Designing an antibody Fv against a Micromonospora anti-sigma factor antagonist

The site on this Micromonospora anti-sigma factor antagonist is mostly helical and sets hydrophobic isoleucines beside arginines, aspartates and small polar residues. A binder has to cover the nonpolar surface while leaving each charged or polar group with either a partner or access to water.

Target sequence: MIPIPTWQHHVRVEHDRSVLTLSGEIDVNAAARLLDLLTATINTAELVEVDVHAVEFIDSTVISALITARNTATAVGRRLVLVNATGRVRRILQITGVLDSLLPGSS

Starting Fv: VH: QVQLVQSGAEVKKPGSSVKVSCKASGGTISSYVIHWVRQAPGQGLEWIGRIFPLLGITNYNQKFKGRATITADKSTSTAYMELSSLRSEDTAVYYCARTSFSDADYLDYWGQGTLVTVSS VL: QIQLTQSPSSLSASVGDRVTITCSASSSVEYIYWYQQKPGKAPKAWIYYASKLASGVPSRFSGSGSGTDYTLTISSLQPEDFATYYCQQSDSTSVTFGGGTKVEIK

Backbone model:
Amino acid sequence: MIPIPTWQHHVRVEHDRSVLTLSGEIDVNAAARLLDLLTATINTAELVEVDVHAVEFIDSTVISALITARNTATAVGRRLVLVNATGRVRRILQITGVLDSLLPGSS
Amino acid sequence: QVQLVQSGAEVKKPGSSVKVSCKASGGTISSYVIHWVRQAPGQGLEWIGRIFPLLGITNYNQKFKGRATITADKSTSTAYMELSSLRSEDTAVYYCARTSFSDADYLDYWGQGTLVTVSS
Amino acid sequence: QIQLTQSPSSLSASVGDRVTITCSASSSVEYIYWYQQKPGKAPKAWIYYASKLASGVPSRFSGSGSGTDYTLTISSLQPEDFATYYCQQSDSTSVTFGGGTKVEIK
């Protein structure tokens, strides 16, 4: 029996950036894999856009992973930003104050 | 099933400080937002602040002008609220409340309340 | 910081009456939440997202509104509805409660 994953990812490497698209429900069970994925994607481009338009759920461990990855990118002179947050995901990012710190113009 | 159990009632003198605890039994506080709300006798609800324990983010009601300090100890699943420079108008029932992180907009489960009386 | 103004601050009504409580925000809010509090008890979450009833809340309660103006309505007041009702909103820096509406049964 193969468990059905609650979330998926896709990386598209473009000429000036990489776009990491996430979808589904991402929680504490995915946090370590997500952090590894974000870190690996930072190595593919000077700018990583994390596209969350299809993400239906995140928790605090996911937000912690995003912040850690953004800080990792900054430490090596690269950028990681969040794009296309909508609905409930956008709301929790806004309420925590994290959305502004992850937006494309924040640093 | 998570329950929020608060420390017992306290009587304090003006100018002193109080620290109220809120323990999440049967679980952890890392996946929750913890709020502190007070209610003076015969008065409405007044938000003091909140903590996002895993993120280390706190927010405070400006009214308290740095008198309130909210902390969390993840190892004991306990949140704390300390209020300094107490005045008689700080006499109130102090509640902790929580909600899941994904629904941080509201306060879905409340502790039993802690009466703090400030009198000379 | 957004202020929430509730009206009326108190009311007395008979069993069976339709009761409406309002919550007006100083600027547009995304969601309003309602709480019921009985004397000597902690508040209980009552209505989520302006209109979704919490588990166990009787269907005689309803919530509506958007932007700055929200209402809680009790279609046929019952003796157990004697309580104070608070509205609440959240933003990235703060949480605000309305001043409360005390409902008394005649």

All structures and outcomes here come from computation, and none is measured. Binder residues are labelled heavy or light and numbered sequentially along each chain; residues without a chain label belong to the target. Each round is compared with the parent, the best design up to that point.

Round 1 introduces heavy Arg50Asn/Phe101Ile/Asp103Ser, and the Fv becomes a much tighter predicted binder and the new parent. Heavy Asn50 keeps the arginine's hydrogen bond to the Ile95 backbone. In CDR-H3, heavy Ile101 still meets Asp59, Ile92 and Thr96, gives up Ser60 and Ile63, and adds a backbone hydrogen bond with Arg88, which heavy 103 only grazes before and after. The pose shifts, bringing heavy Val33 onto Thr96 and heavy His35 onto Ile95, while light Glu30 loses its salt bridge to Arg90. Smaller side chains may let the Fv seat more closely, though no single mutation can take the credit.

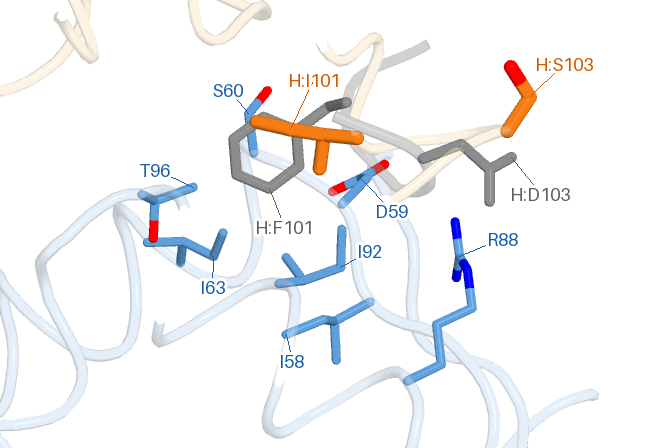
Heavy Phe101Ile/Asp103Ser near Asp59, Arg88, Ile92 and Thr96, with old side chains gray, new ones orange and target residues blue. Only one of the repeated predictions is pictured each time, with dashes for its possible hydrogen bonds; some don't hold up in repeat predictions, and the text doesn't count them.

Round 2 combines heavy Leu55Phe with light Glu30Leu/Tyr31Thr; relative to the parent, predicted binding deteriorates sharply. The variant cannot be placed reliably. In the parent, heavy Leu55 rests on Ile67, while light Glu30 pairs with the charge of Arg91 and light Tyr31 lies against it. Stripping that arginine of these partners is a plausible cause, as is the bulkier ring at heavy 55.

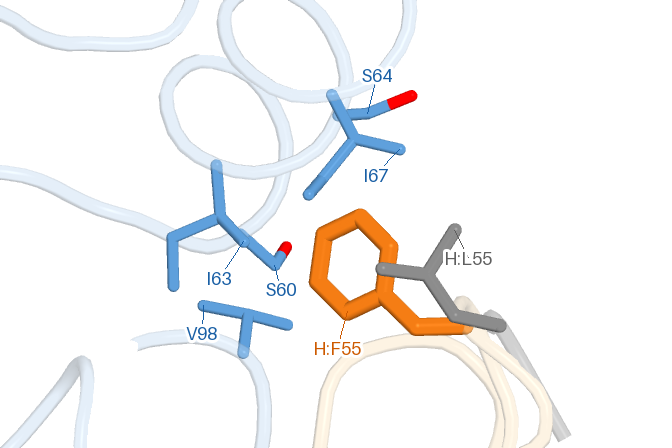
Heavy Leu55Phe, laid onto the parent's pose, near Ile63, Ser64 and Ile67.

Round 3 tries heavy Asn59His, and the computed effect is strongly unfavorable for binding. Both side chains only brush the target around Gly97. Elsewhere, heavy Phe52 trades Ser60 for Ile63 and Val98, heavy Ile101 loses its bond with Arg88, and heavy Asp105 leaves Ile92. The larger ring seems to disturb the fit from the rim.

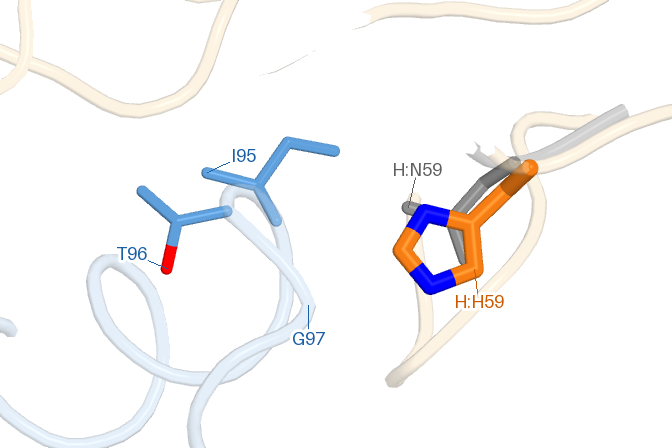
Heavy Asn59His beside Ile95, Thr96 and Gly97.

Once round 4 introduces heavy Ser31Glu and light Tyr33Trp/Tyr49Val, the Fv is predicted to bind more weakly. Heavy Glu31 gains a hydrogen bond to Ser60, and light 49 stays marginal. Light Trp33 lies against Arg91 but lacks the tyrosine's hydrogen bond to it. Heavy His35 also leaves Ile95, and heavy Ile101 loses Asp59 and its bond with Arg88, losses that apparently outweigh the gains.

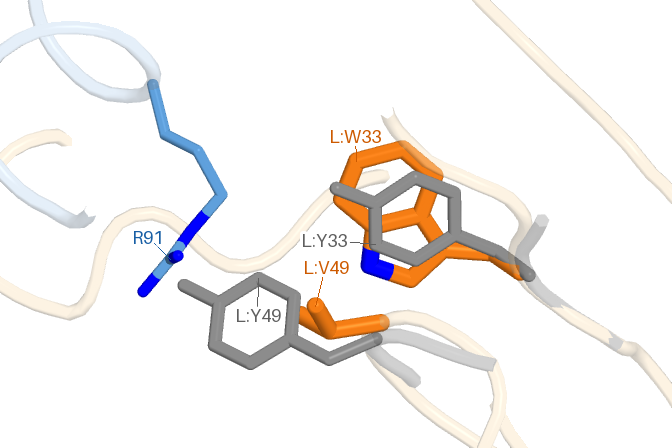
Light Tyr33Trp/Tyr49Val beside Arg91, with the parent laid onto the new pose.

With light Ser90Pro in round 5, modelled binding falls far below the parent's. The serine skims Ile95, and the proline adds only a faint touch on Gln94. Proline restricts the backbone and may reshape CDR-L3, with effects reaching the other chain: heavy His35 loses Ile95, heavy Ile57 loses Gly97, and heavy Ile101 loses its bond with Arg88.

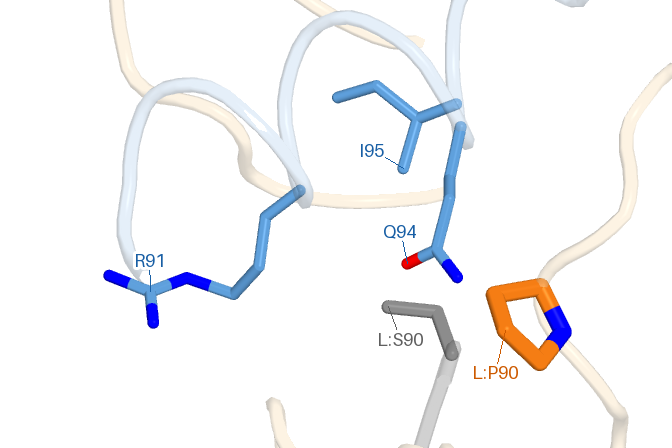
Light Ser90Pro near Arg91, Gln94 and Ile95.

Round 6 makes light Ser92Tyr, and the predicted effect is highly unfavorable. The serine sits just within reach of Gln94, and the tyrosine variant yields no dependable pose. There may be too little room for a ring, but the contacts do not establish that.

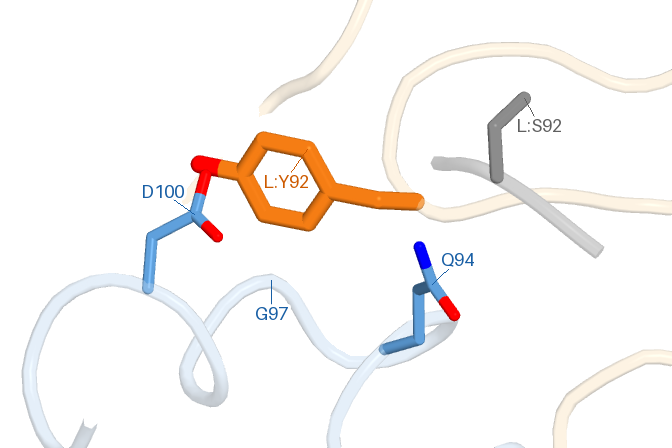
Light Ser92Tyr, laid onto the parent's pose, near Gln94, Gly97 and Asp100.

When round 7 brings in heavy Phe52Val and light Tyr31Trp/Ser90Gly, the Fv becomes a far weaker binder in the model, with no trustworthy pose. The parent uses heavy Phe52 to cover Ser60 and Thr96, and light Tyr31 to flank Arg91. Valine has less reach, tryptophan needs more space and glycine loosens a loop, so any of them could contribute.

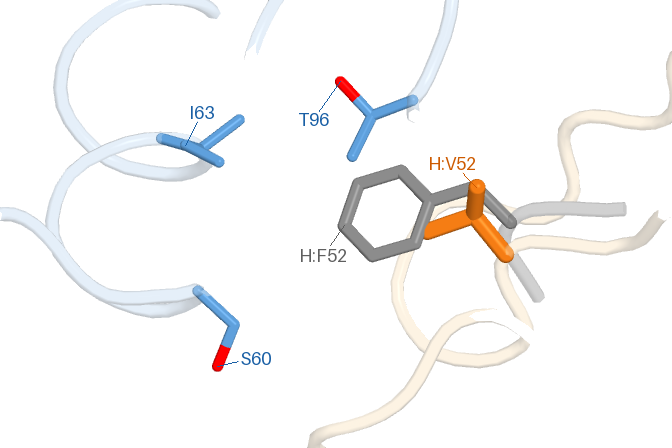
Heavy Phe52Val near Ser60, Ile63 and Thr96.

Round 8 tests light Thr93Ser; predicted binding persists essentially unchanged, and the parent stays. Removing the methyl group reduces packing against Gln94 to a glancing contact, which suggests that this packing contributes little.

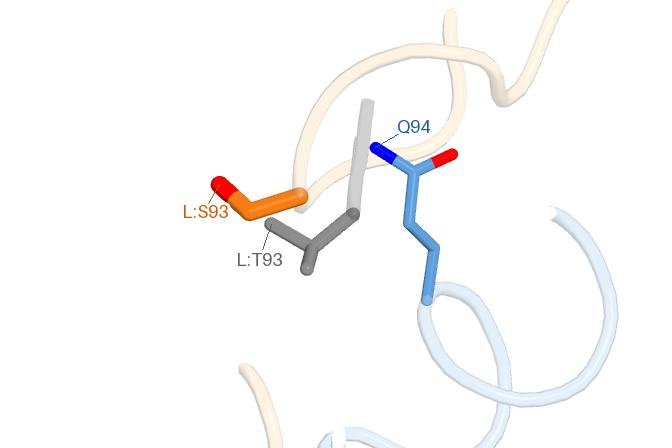
Light Thr93Ser beside Gln94.

Round 9 makes heavy Ser100Asp, whose computed effect is favorable, and the mutation is carried forward. Neither residue holds a lasting contact with the target. Around it, heavy Thr99 gains Ile95, heavy Ile57 gains Val98 and heavy Ile101 moves from Asp59 to Ser60, while heavy Phe52 leaves Ser60 and heavy Asp105 leaves Ile92. The benefit looks indirect, perhaps through the shape of CDR-H3 or longer-range attraction to the target's arginines.

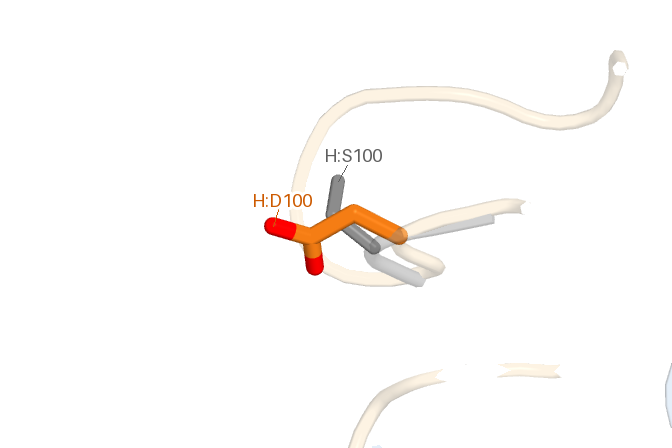
Heavy Ser100Asp, with no target residue close enough to draw.

With light Thr93Tyr in round 10, the Fv is expected to bind neither more tightly nor more weakly, and the parent is kept. The threonine grazes Gln94 and Asp100, whereas the tyrosine lies against Asp100 and hydrogen bonds to it. A bond at the rim may only repay the cost of displacing water, consistent with this position also tolerating serine.

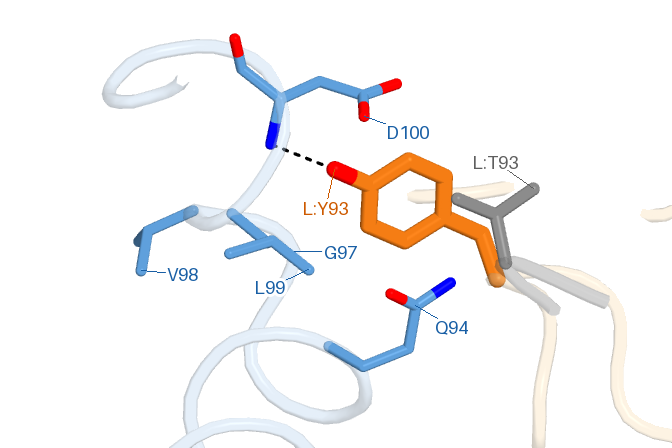
Light Thr93Tyr near Gln94, Gly97 and Asp100.

Round 11 tests heavy Ser30Asn/Leu54Ile/Ile57Val; modelled binding stays about level with the parent, and the set is not adopted. Heavy Asn30 gains a backbone hydrogen bond with Ser60, heavy Ile54 covers Ser60 as the leucine does, and heavy Val57 keeps Gly97 but releases Val98. These are conservative exchanges whose effects may be small or may cancel.

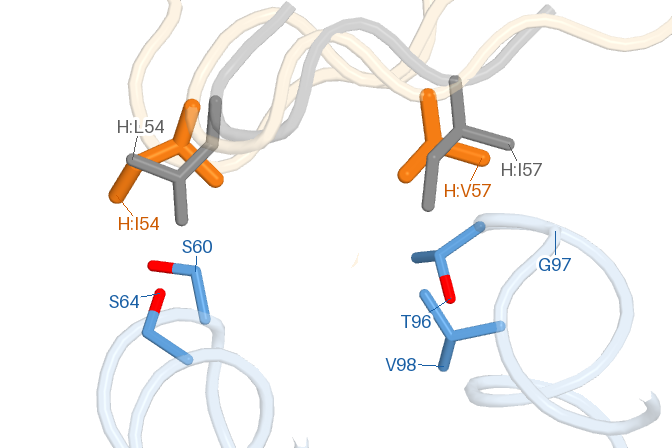
Heavy Leu54Ile/Ile57Val near Ser60, Gly97 and Val98.

Round 12 joins heavy Phe52Gln to light Tyr49Asp/Asp91Tyr, with an unfavorable predicted effect. Heavy Gln52 hydrogen bonds to Ser60 in place of the ring's packing against Thr96. Light Tyr91 keeps a backbone bond with Arg90, leans on that residue and adds a backbone bond with Gln94. Light 49 exchanges a hydrogen bond to Arg88 for a salt bridge to Arg91, while light Glu30 loses its own. The new polar contacts probably do not make up for those they displace and the lost aromatic cover.

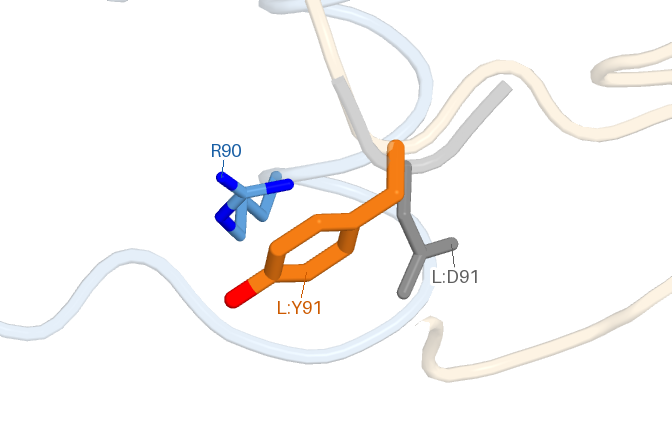
Light Asp91Tyr beside Arg90.

Once round 13 introduces heavy Ser30Asn/Ile57Val and light Val29Ile, the Fv becomes a tighter predicted binder and takes over as parent. Heavy 30 still only grazes Ser60, heavy Val57 keeps Gly97 without Val98, and light Asp91 gains a backbone bond with Gln94. Round 11 shares that bond and both heavy mutations, so the difference lies in adding light Ile29, keeping heavy Leu54, or both. Light 29 has no stable target contact in either form, and the contacts leave the gain unexplained.

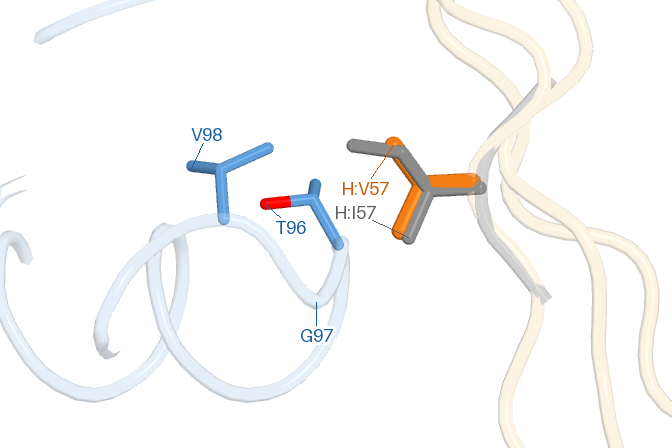
Heavy Ile57Val beside Thr96, Gly97 and Val98.

Round 14 tries heavy Thr99Val with light Glu30His/Asp91Gln; computed binding deteriorates greatly. Light His30 gives up the salt bridge to Arg91, and light Gln91 keeps the backbone bond with Gln94 but not with Arg90. Heavy Val99 and heavy His35 both lose their hold on Ile95. Removing acids near the arginines and uncovering Ile95 are each likely to cost something.

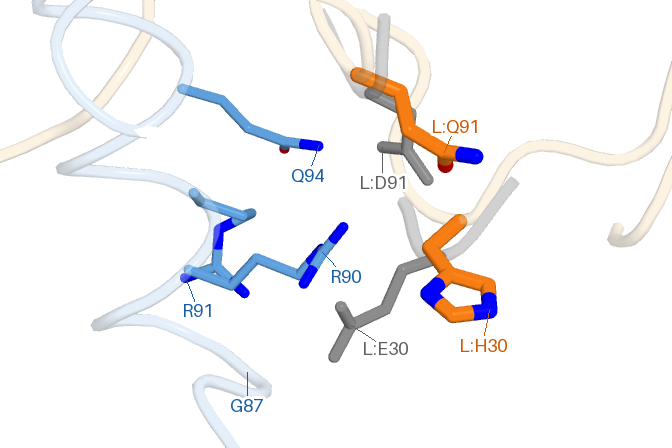
Light Glu30His/Asp91Gln near Arg90, Arg91 and Gln94.

Round 15 pairs heavy Ser102Ile/Ser103Asp with light Tyr31Ser, and the modelled effect is severely unfavorable. No reliable pose emerges. In the parent, both heavy serines skim Arg88, and heavy Ser102 also brushes Phe57. Loss of the light Tyr31 ring from Arg91 is a reasonable suspect, though added bulk and charge in CDR-H3 could also matter.

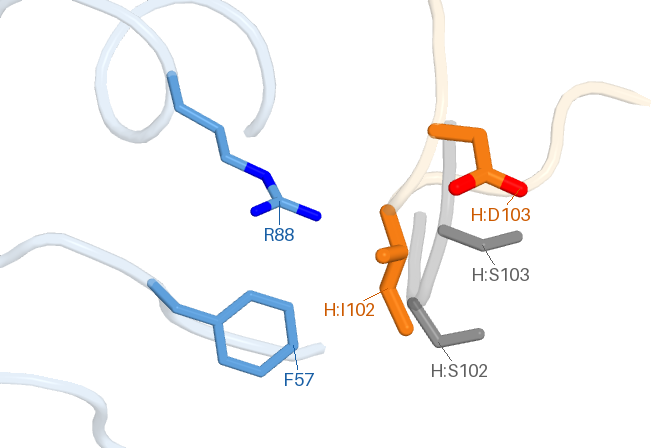
Heavy Ser102Ile/Ser103Asp near Phe57 and Arg88.

After round 16 introduces heavy Ser31Asn/Asn50Arg/Leu107Phe, the Fv is predicted to bind much more weakly. Heavy Asn31 gains a hydrogen bond to Ser60, and heavy 107 stays off the target. Where the parent's heavy Asn50 only grazes Ile95, arginine presses against it and bonds to the Gln94 backbone. Meanwhile heavy His35 and heavy Thr99 lose Ile95, and light Glu30 loses its bridge to Arg91. The long arginine may crowd its neighbors, a reading that agrees with round 1, though neither round isolates it.

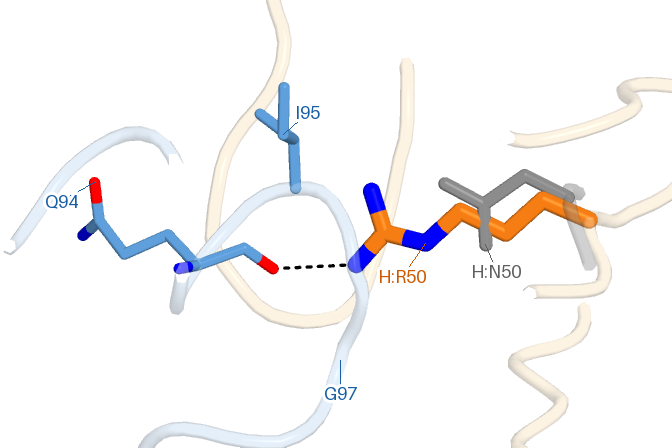
Heavy Asn50Arg near Gln94, Ile95 and Gly97.

Round 17 combines heavy Asn50Tyr/Phe52Leu with light Ser92Gln; expected binding drops far below the parent's, and the pose is uncertain. The mutations add bulk near Ile95, remove the ring covering Ser60 and Thr96, and enlarge a serine that now makes a backbone bond with Gln94. Each echoes an earlier setback, but their shares cannot be separated.

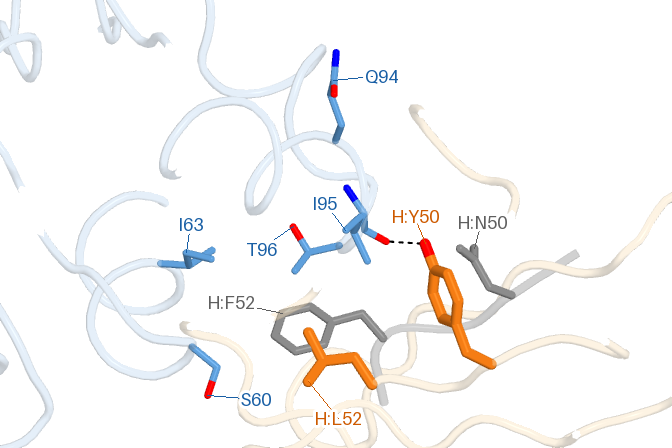
Heavy Asn50Tyr/Phe52Leu near Ser60, Ile95 and Thr96.

Round 18 makes heavy Val33Thr/Ile101Phe/Asp105Glu, and the predicted effect is strongly unfavorable, leaving no credible pose. Threonine adds polarity where valine meets Thr96, phenylalanine restores bulk beside Ile92, and glutamate lengthens the acid paired with Arg91. The result suggests that exact shape matters here even when charge is preserved.

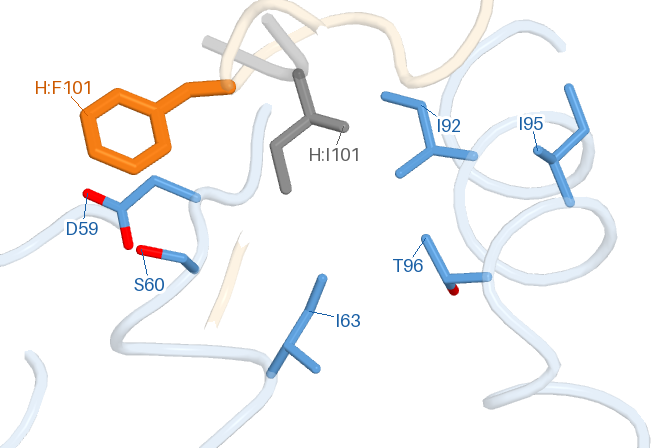
Heavy Ile101Phe near Ser60, Ile92 and Thr96.

The best design overall comes from round 13 and is predicted to bind far better than the start. It carries heavy Ser30Asn/Arg50Asn/Ile57Val/Ser100Asp/Phe101Ile/Asp103Ser and light Val29Ile.

Final Fv: VH: QVQLVQSGAEVKKPGSSVKVSCKASGGTINSYVIHWVRQAPGQGLEWIGNIFPLLGVTNYNQKFKGRATITADKSTSTAYMELSSLRSEDTAVYYCARTDISSADYLDYWGQGTLVTVSS VL: QIQLTQSPSSLSASVGDRVTITCSASSSIEYIYWYQQKPGKAPKAWIYYASKLASGVPSRFSGSGSGTDYTLTISSLQPEDFATYYCQQSDSTSVTFGGGTKVEIK

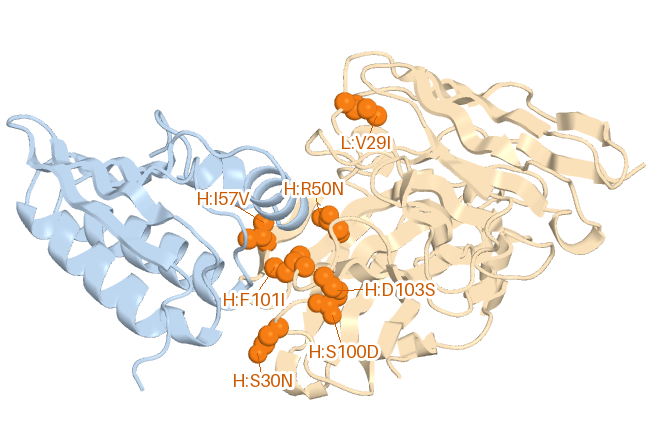
The final complex, with the target pale blue, the binder pale orange and side chains that differ from the start as orange spheres.

The predictions favor a close, largely nonpolar fit over Ile92, Ile95 and Thr96, supplied by heavy Val33, His35, Phe52, Thr99 and Ile101, with a compact residue at heavy 50 and aspartate at heavy 100. Aliphatic side chains at heavy 54, 55 and 57 extend the cover to Ser60, Ser64, Ile67 and Gly97. Arg91 is best served by acids at heavy 105 and light 30 together with light Tyr31, while light Asp91 and Ser92 make backbone bonds along the stretch from Arg90 to Gln94.

Single mutations argue against histidine at heavy 59, proline at light 90 and tyrosine at light 92, whereas light 93 is tolerant. Combined mutations argue, less directly, against replacing heavy Phe52, light Glu30 or light Tyr31. Above all, the predictions disfavor new contacts that come at the expense of heavy His35 on Ile95, the heavy Ile101 bond with Arg88, or the light Glu30 salt bridge to Arg91.